Mutations in a minibinder against a Parcubacteria Nudix protein

The target is a Nudix hydrolase domain-containing protein from the unclassified Parcubacteria group, or possibly one domain of it.

Target sequence: MITHQRHFACAVICRRTREGLQALVFESVTTNPRTGRAGKIKLKFPGGMQKGLETAFETMTREVQEETGLKVTGARRVYERESPENRKIIQFGFLVEIDDCTGVLHTRGMRDGNTTLSKPTWVDVRVILRGGLIDNHHRMFLAALRDFRRC

Starting minibinder sequence: MDEYDRQIERMSDEELKDFIARIARDEDNEEVVRRIRGKKELTPAQKEALKEIIRRKYRYNPRVVERLLRII

Backbone model:
């Protein structure tokens, strides 16, 4: 039984190129506030926590627009699971094809507290698979790849 | 009272119906969305399915559940 009060929602935004399948990610670096030292570069999909009474799709689209500049017009929910760290938070993942987006990608990164995010960047899914995703994005990514191959 | 309780308490009947339609859209139930947007009655089966979704999703927010179920 799923028990949750709030949710986290992310998008795996994909495009096909001549060289293969790519997904839109940020490079993320978090600085340890105690030492001032930067941590490892990790990859993160666009997304974030619910604000107010929005649905999972609304959380995803708001966060995607804020972080990337893209407006999502269609998506398929491919992942839904309780957070292992907090059962009151449910994690949603959406598969989004770039053709179901409008808008223009941001060309600059951003700061979020102790974390610096790169500009949104297309990365080959095989590179993403080899690691570097932040912990809670890996299972969502695998679900999105499996669902994409069925299409 | 938490933030979600304050938000749901301020909503008009029209805002509550809009929220219900958005929940249905998130569940990929286009028929329910179309009926709510067209101000048509839901079937008894549609009502029960939607209430079950709402009870599950908002079980930690009983005020949200109460307000939404009353409108359905």
């Amino acid at each position: 039984m799923i028990t949750h009060q709030r949710h986290f929602a992310c998008a795996v935004i994909c495009r096909r190129t001549r060289e293969g399948l790519q997904a839109l990610v940020f490079e993320s670096v978090t600085t340890n506030p105690r030492t001032g030292r930067a941590g490892k570069i990790k990859l993160k999909f666009p997304g974030g926590m619910q604000k107010g009474l929005e649905t999972a799709f609304e959380t995803m689209t708001r966060e995607v627009q804020e972080e990337t500049g893209l407006k999502v017009t269609g998506a398929r929910r491919v992942y839904e699971r309780e957070s292992p760290e907090n059962r009151k938070i449910i994690q949603f993942g959406f598969l989004v094809e770039i053709d179901d987006c409008t808008g223009v990608l941001h060309t600059r990164g951003m700061r979020d507290g102790n974390t610096t995010l790169s500009k949104p960047t297309w990365v080959d899914v095989r590179v993403i698979l080899r690691g570097g995703l932040i912990d809670n994005h890996h299972r969502m990514f695998l679900a999105a790849l499996r669902d994409f191959r069925r299409c | 009272m938490d933030e979600y309780d304050r938000q749901i308490e301020r909503m008009s009947d029209e805002e509550l119906k809009d929220f219900i339609a958005r929940i249905a859209r998130d569940e990929d139930n286009e028929e329910v969305v179309r009926r709510i947007r067209g101000k048509k009655e839901l079937t008894p089966a549609q009502k029960e399915a939607l209430k079950e979704i709402i009870r599950r999703k908002y079980r930690y927010n009983p005020r949200v559940v109460e307000r939404l179920l009353r409108i359905i």

All structures and binding effects described here are computed predictions, not experimental measurements.

The first design mutates the binder's Tyr4 to Asn, Ile8 to Val and Lys57 to Arg, and the modelled interface improves greatly. In helix 1, Asn4 keeps the tyrosine's hydrogen bond to target Arg6 and its packing on Leu53, and adds a hydrogen bond to the backbone of Gln5. Val8 largely withdraws from target Leu53. In helix 4, Arg57 remains near the target's like-charged Arg77, but now packs on Phe92 and hydrogen-bonds to Gln5 through its backbone. Binder Asp2 also gains a bond to Gln5. Firmer attachment to this target loop may explain the gain, though no single mutation can be credited. All three are carried forward as the running best.

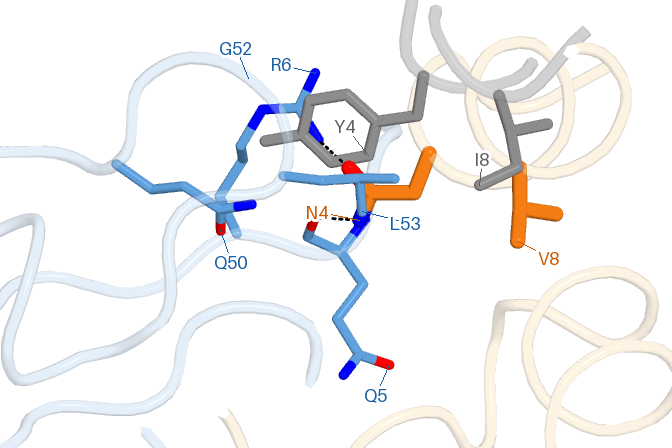
Tyr4 to Asn and Ile8 to Val near target Gln5, Arg6 and Leu53, with old side chains gray, new ones orange and target residues blue. Only one of the repeated predictions is pictured each time, with dashes for its possible hydrogen bonds; only those that persist from model to model count as bonds in the text.

Mutating Asp13 to Arg, Arg25 to Tyr and Arg59 to Gln is predicted to impair binding severely. Position 13 has no lasting contact either way, and Tyr25 gains packing on target Phe57. In a binder loop, however, neutral Gln59 gives up the arginine's salt bridge to target Glu82 and only grazes Gln5. Binder Asp2 and Asn4 also lose their bonds to the Gln5 backbone. These losses plausibly outweigh the new packing, and the mutations are dropped.

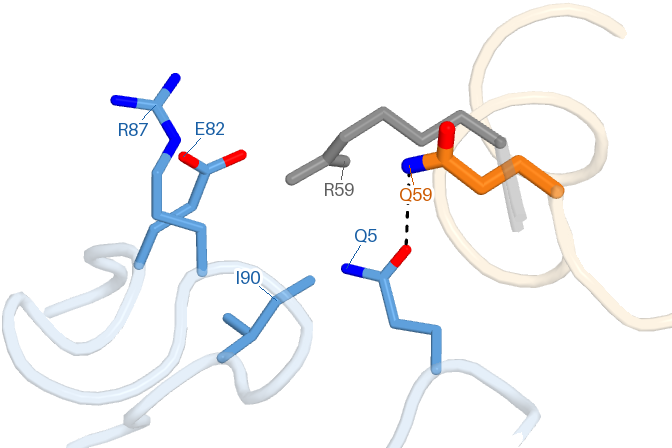
Arg59 to Gln, with target Gln5, Glu82, Arg87 and Ile90.

With Met11 to Phe, Glu27 to Asp and Arg57 to Leu, the modelled interface deteriorates sharply, and no reliable binding arrangement emerges. In the running best, Met11 only brushes target Leu53, Glu27 forms a salt bridge with Arg77, and Arg57 lies on Phe92. Aspartate has less reach than glutamate and leucine less than arginine, but the cause cannot be assigned.

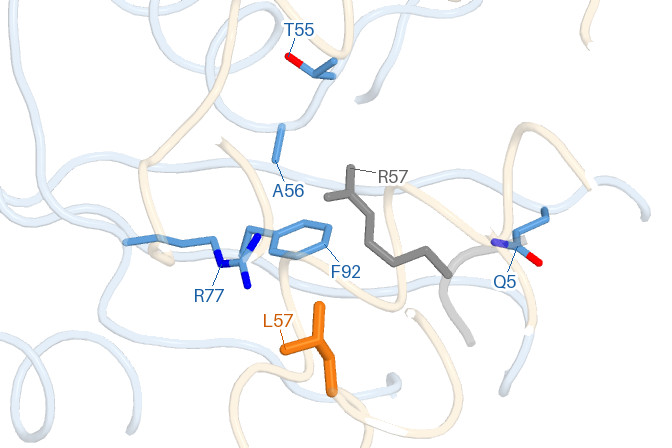
Arg57 to Leu, overlaid on the earlier complex near target Gln5, Arg77 and Phe92.

The next design carries Asp2 to Gln, Asn4 to Ser and Tyr60 to Trp, and is predicted to impair binding greatly. Gln2 packs on target Ile2 instead of holding His4 and Gln5. The shorter Ser4 still touches target Leu53 but loses the hydrogen bonds to Gln5 and Arg6. Trp60 stays against target Gln5 but leaves Lys88. Binder Asp26 also loses its salt bridge to target Arg77, so the loosening appears to spread beyond the mutated sites.

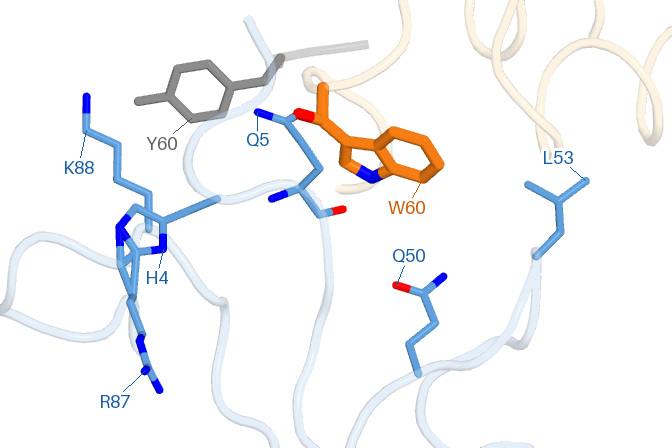
Tyr60 to Trp, with target His4, Gln5 and Lys88.

When Asn4 reverts to Tyr alongside Gln7 to Leu and Tyr60 to Arg, the modelled interface deteriorates badly, leaving the binder's placement uncertain. Gln7, in helix 1, normally packs on target Gly52 and Leu53 and hydrogen-bonds to the Leu53 backbone, which a leucine side chain cannot do. Arg60 would put a positive charge where tyrosine rests on target Lys88. Either could be costly, as could giving up Asn4.

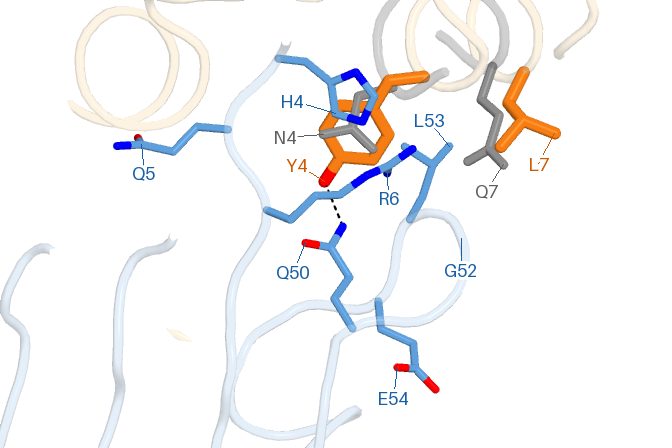
Asn4 to Tyr and Gln7 to Leu, with target Gln5, Arg6, Gly52 and Leu53.

Combining Arg25 to Tyr with Ile71 to Leu leaves predicted binding essentially unchanged. In helix 2, Tyr25 again packs on target Phe57, where arginine had no stable partner, while neighbouring Asp26 loses a hydrogen bond to target Thr55. Position 71, in helix 5, makes no lasting contact. The gain and loss may offset each other, and neither mutation is kept.

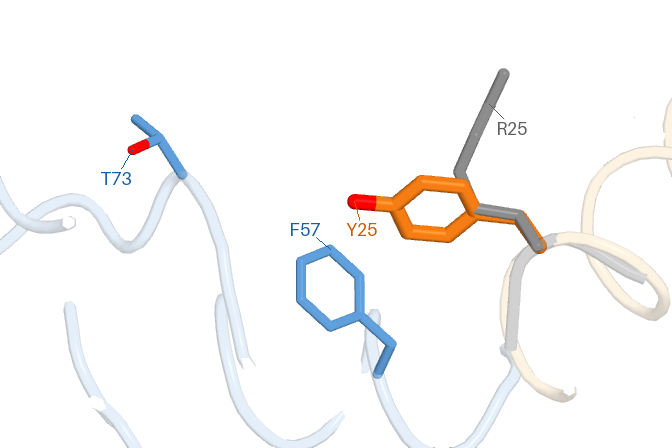
Arg25 to Tyr, with target Phe57 and Thr73.

Pairing Arg25 to Tyr with Arg35 to Lys is predicted to improve binding. Tyr25 makes the same aromatic contact with target Phe57, and position 35, in helix 3, stays clear of the target. Binder Asp26 again loses its bond to target Thr55, and Arg59 its packing on Glu82. The contacts do not explain why this pair fares better than the previous one, so the tyrosine alone cannot take the credit. Both mutations join the running best.

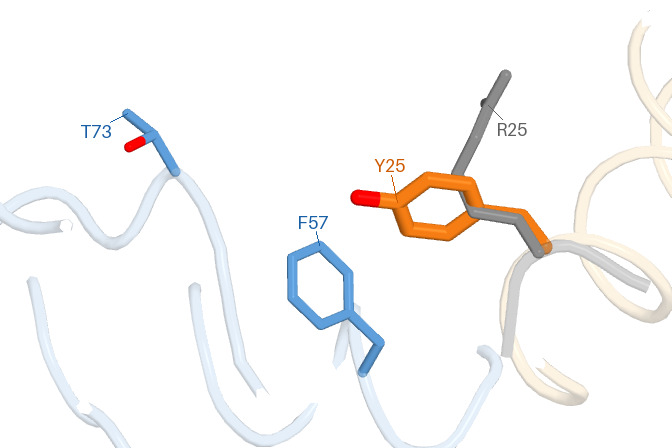
Arg25 to Tyr beside target Phe57 and Thr73.

Changing Gln7 to Leu and Arg22 to His makes the modelled interface deteriorate markedly, with no dependable bound position. Leucine again removes the amide that bonds to the target's Leu53 backbone. Histidine, shorter than arginine and mostly uncharged, is a poor substitute in the salt bridge from helix 2 to target Glu58. Either loss could account for the result.

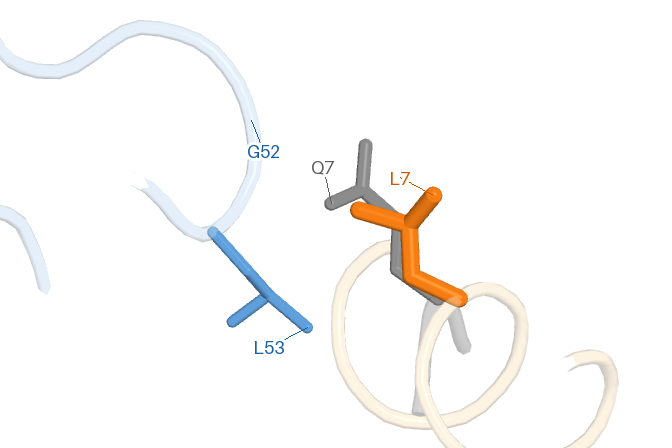
Gln7 to Leu, overlaid on the earlier complex beside target Gly52 and Leu53.

With Asp28 to Gly, Glu30 to Phe and Ile53 to Val, the modelled interface improves. These binder positions, in a loop, helix 3 and helix 4 respectively, make no persistent target contact before or after. Binder Arg57 loses contacts with target His7 and Ile90 and lies close to Arg77, which does not explain a gain. An indirect effect on the binder's shape or charge is possible. All three mutations pass into the running best.

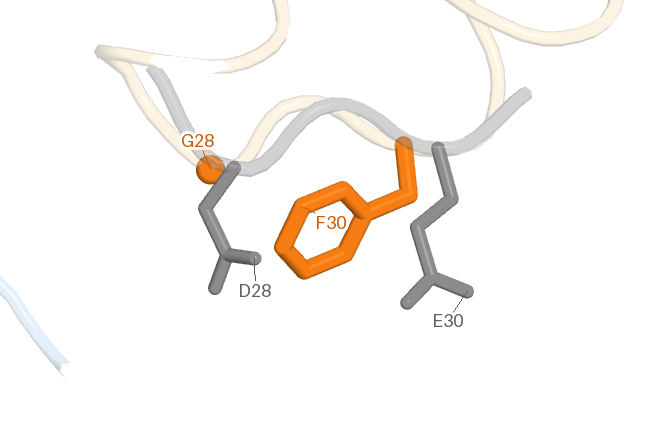
Asp28 to Gly and Glu30 to Phe, with no target residue near enough to be drawn.

Mutating Glu27 to Ser and Arg57 to Lys is predicted to impair binding strongly, and the binder has no well-defined place on the target. Serine cannot form the salt bridge to target Arg77. Lysine keeps the charge at position 57 but lacks the flat guanidinium group that can lie against an aromatic ring such as target Phe92. The starting design binds in the model with Lys57, so lysine itself does not rule out a complex.

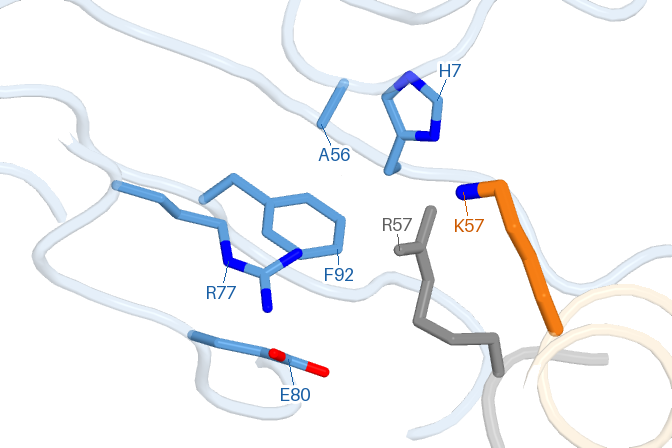
Arg57 to Lys, with target His7, Arg77, Glu80 and Phe92.

A design with Asn4 to Arg, Gln7 to Thr and Arg56 to Tyr sees the modelled interface deteriorate substantially. Arg4 keeps hydrogen bonds to target Gln5 and Gln50, but brings a positive charge up to Arg6, previously a hydrogen-bond partner. Thr7 still packs on target Leu53 but no longer bonds to its backbone. In helix 4, Tyr56 trades a salt bridge with target Glu80 for a hydrogen bond to Glu82 and packing on Ile90. Binder Asp2 and Tyr60 also lose bonds to target Gln5. The new contacts seem too little to repay these losses.

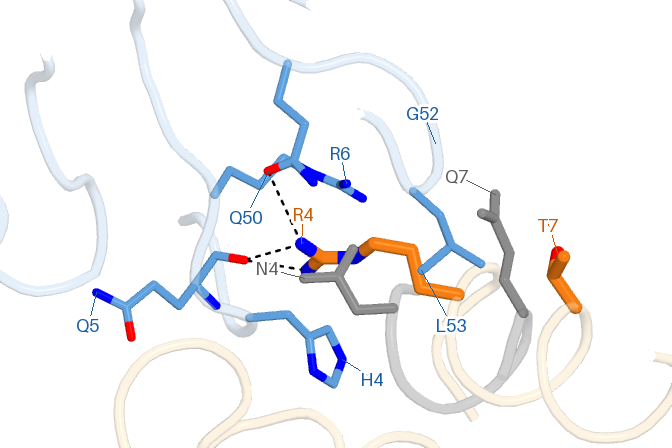
Asn4 to Arg and Gln7 to Thr, with target Gln5, Arg6, Gln50 and Leu53.

Together, Phe19 to Arg, Arg57 to Lys and Tyr60 to Arg are predicted to impair binding heavily, and no convincing complex forms. Phe19, in helix 2, normally covers target Leu53, and Tyr60 packs on Gln5 and Lys88. Charged side chains probably suit these packing roles less well, and Lys57 may also weaken the contact with target Phe92.

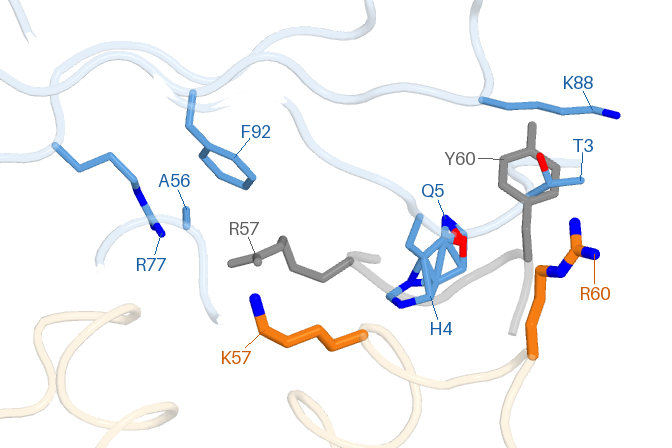
Arg57 to Lys and Tyr60 to Arg, with target Gln5, Arg77, Lys88 and Phe92.

The modelled interface deteriorates greatly with Gln7 to Arg and Arg57 to Lys, which leave the binding arrangement unresolved. Arginine can donate hydrogen bonds, but may be too long for the place glutamine fills against target Gly52 and Leu53. Because the residue that packs on target Phe92 changes too, the effects cannot be separated.

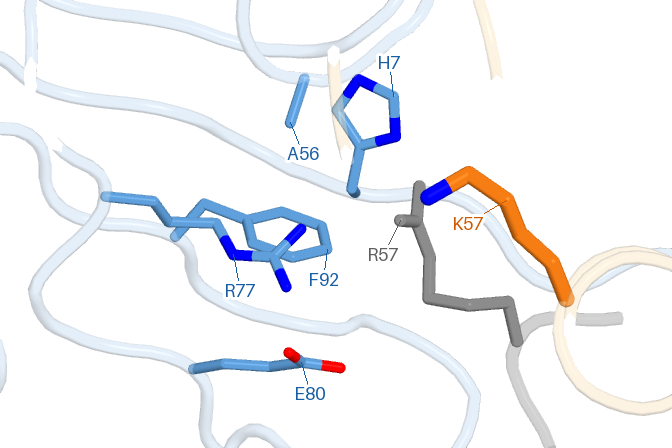
Arg57 to Lys near target His7, Arg77, Glu80 and Phe92.

Three conservative mutations, Glu3 to Asp, Asp26 to Glu and Tyr60 to Phe, are predicted to impair binding considerably. Asp3 gains a salt bridge with target Arg6 and a bond to His4, and Phe60 retains the tyrosine's contacts. Glu26 keeps the salt bridge to target Arg77 and the bonds to the Ala56 and Phe57 backbone, but loses packing on Thr55 and its own backbone bond to Arg77. The longer side chain may shift helix 2, although the contacts do not account for so large a decline.

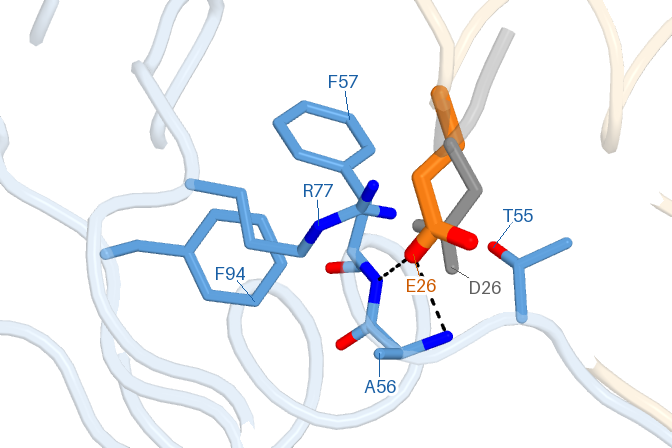
Asp26 to Glu, with target Thr55, Ala56, Phe57 and Arg77.

Introducing Asp2 to Ser and Phe19 to Ile causes the modelled interface to deteriorate severely, with no trustworthy placement of the binder. Asp2 normally packs on target His4 and bonds to the Gln5 backbone, which serine may be too short to reach. Isoleucine is hydrophobic, but may not cover target Leu53 as the phenylalanine ring does.

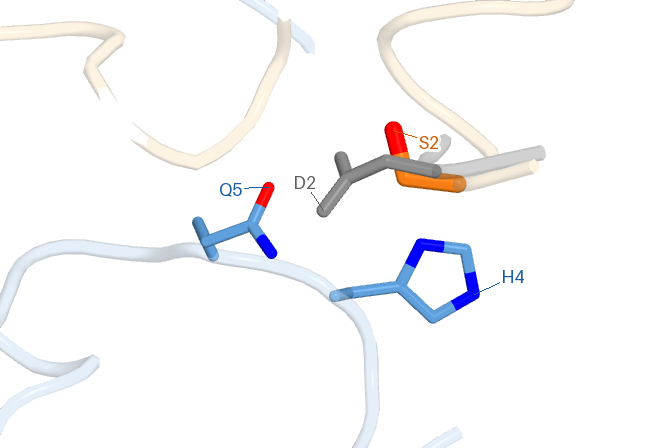
Asp2 to Ser beside target His4 and Gln5.

The combination of Asn4 to Trp, Arg22 to His and Asp26 to Leu is predicted to impair binding drastically, and the binder moves to a different pose. Trp4 now packs around target Val29 and Leu117, His22 meets Glu27 and Ile41, and Leu26 touches Leu43 and Val123. The original residues bonded to target Gln5, Glu58 and Arg77 respectively, which suggests that polar contacts help specify where the binder sits.

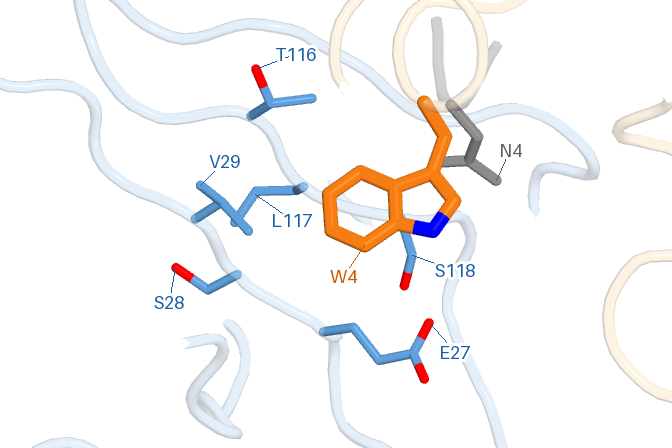
Asn4 to Trp with the two binders superimposed, near target Glu27, Val29 and Leu117.

With Tyr25 to Leu and Glu27 to Asp, the modelled interface deteriorates sharply and no clear bound arrangement remains. Leucine removes the ring that packs on target Phe57, and aspartate shortens the side chain that pairs with Arg77. Earlier designs form complexes without an aromatic residue at position 25, so the missing ring is unlikely to be the whole explanation.

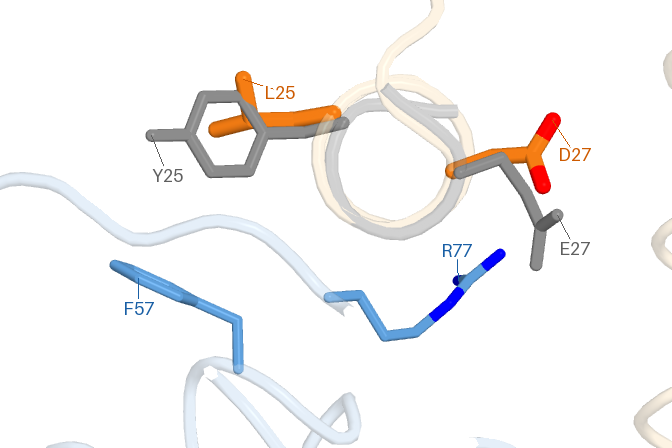
Tyr25 to Leu and Glu27 to Asp, with target Phe57 and Arg77.

Mutating Glu27 to Asp and Arg56 to Glu is predicted to impair binding greatly. Here Asp27 keeps the salt bridge to target Arg77, so the shorter acid can reach. Glu56 loses the salt bridge to target Glu80 and finds no other partner, as expected when one acid faces another. Binder Asn4 also releases target Gln50, and Gln7 leaves Gly52. The charge reversal is a likely contributor, though Asp27 has accompanied a decline each time it appears.

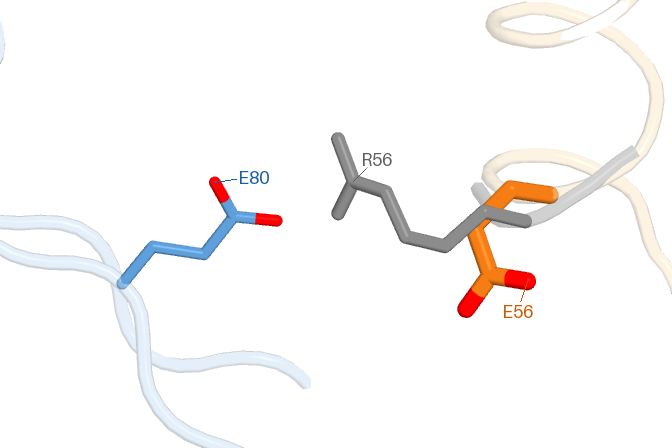
Arg56 to Glu beside target Glu80.

For Arg22 to Phe, Tyr25 to Phe and Glu27 to Gln, the modelled interface deteriorates markedly, and the binder's position becomes unreliable. Phe25 preserves a ring for target Phe57, but the other mutations remove the charges that pair with Glu58 and Arg77. Losing these salt bridges from helix 2 is the more plausible cause.

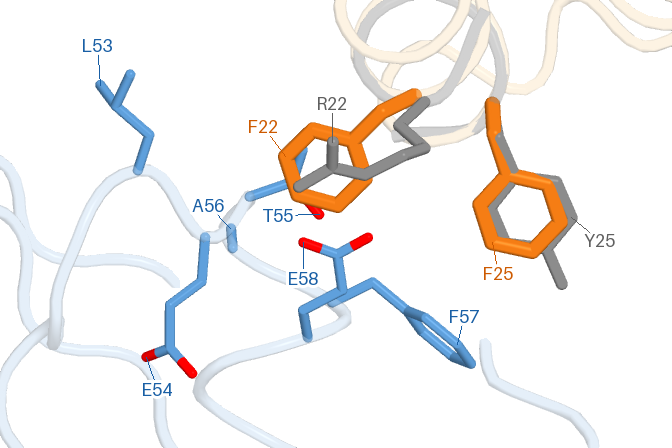
Arg22 to Phe and Tyr25 to Phe, overlaid on the earlier complex near target Phe57 and Glu58.

The best design overall carries Tyr4 to Asn, Ile8 to Val, Arg25 to Tyr, Asp28 to Gly, Glu30 to Phe, Arg35 to Lys, Ile53 to Val and Lys57 to Arg. It is predicted to bind far better than the starting design, and its interface is modelled with confidence.

Final sequence: MDENDRQVERMSDEELKDFIARIAYDEGNFEVVRKIRGKKELTPAQKEALKEVIRRRYRYNPRVVERLLRII

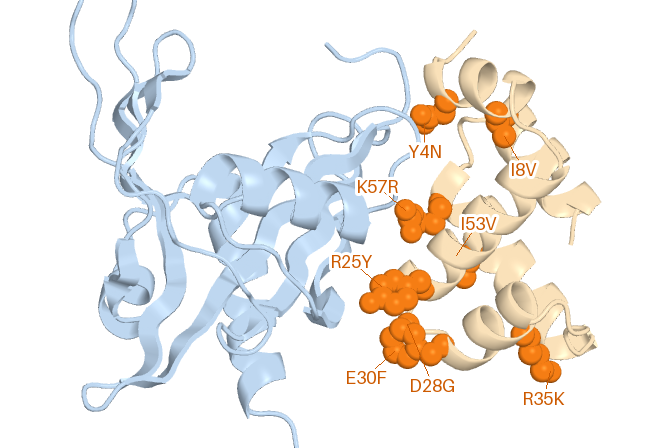
The whole final complex, with the target pale blue, the binder pale orange and side chains that differ from the start as orange spheres.

Since every design changes several residues, these preferences are inferences. The predictions favor a binder that holds the target loop around Gln5 with compact polar side chains, Asp2 and Asn4, and with the backbone of Arg57 and Tyr60. They favor an aromatic ring at position 60 against target Gln5 and Lys88, and arginine at 57 against Phe92. Target Leu53 is best served by the ring of Phe19 and by Gln7, whose amide can bond to its backbone. Tyr25 offers packing on target Phe57, though its own benefit is uncertain.

The predictions also favor matched charges: binder Arg22, Arg56 and Arg59 opposite target Glu58, Glu80 and Glu82, and binder Asp26 and Glu27 opposite target Arg77, with Asp26 also bonding to the backbone of Ala56 and Phe57. They disfavor neutralizing or reversing these charges, placing arginine at positions 4, 7, 19 or 60, and replacing hydrogen-bonding side chains with hydrophobic ones. Even conservative swaps at the interface fare poorly in the combinations tried, whereas positions away from it leave more room for change.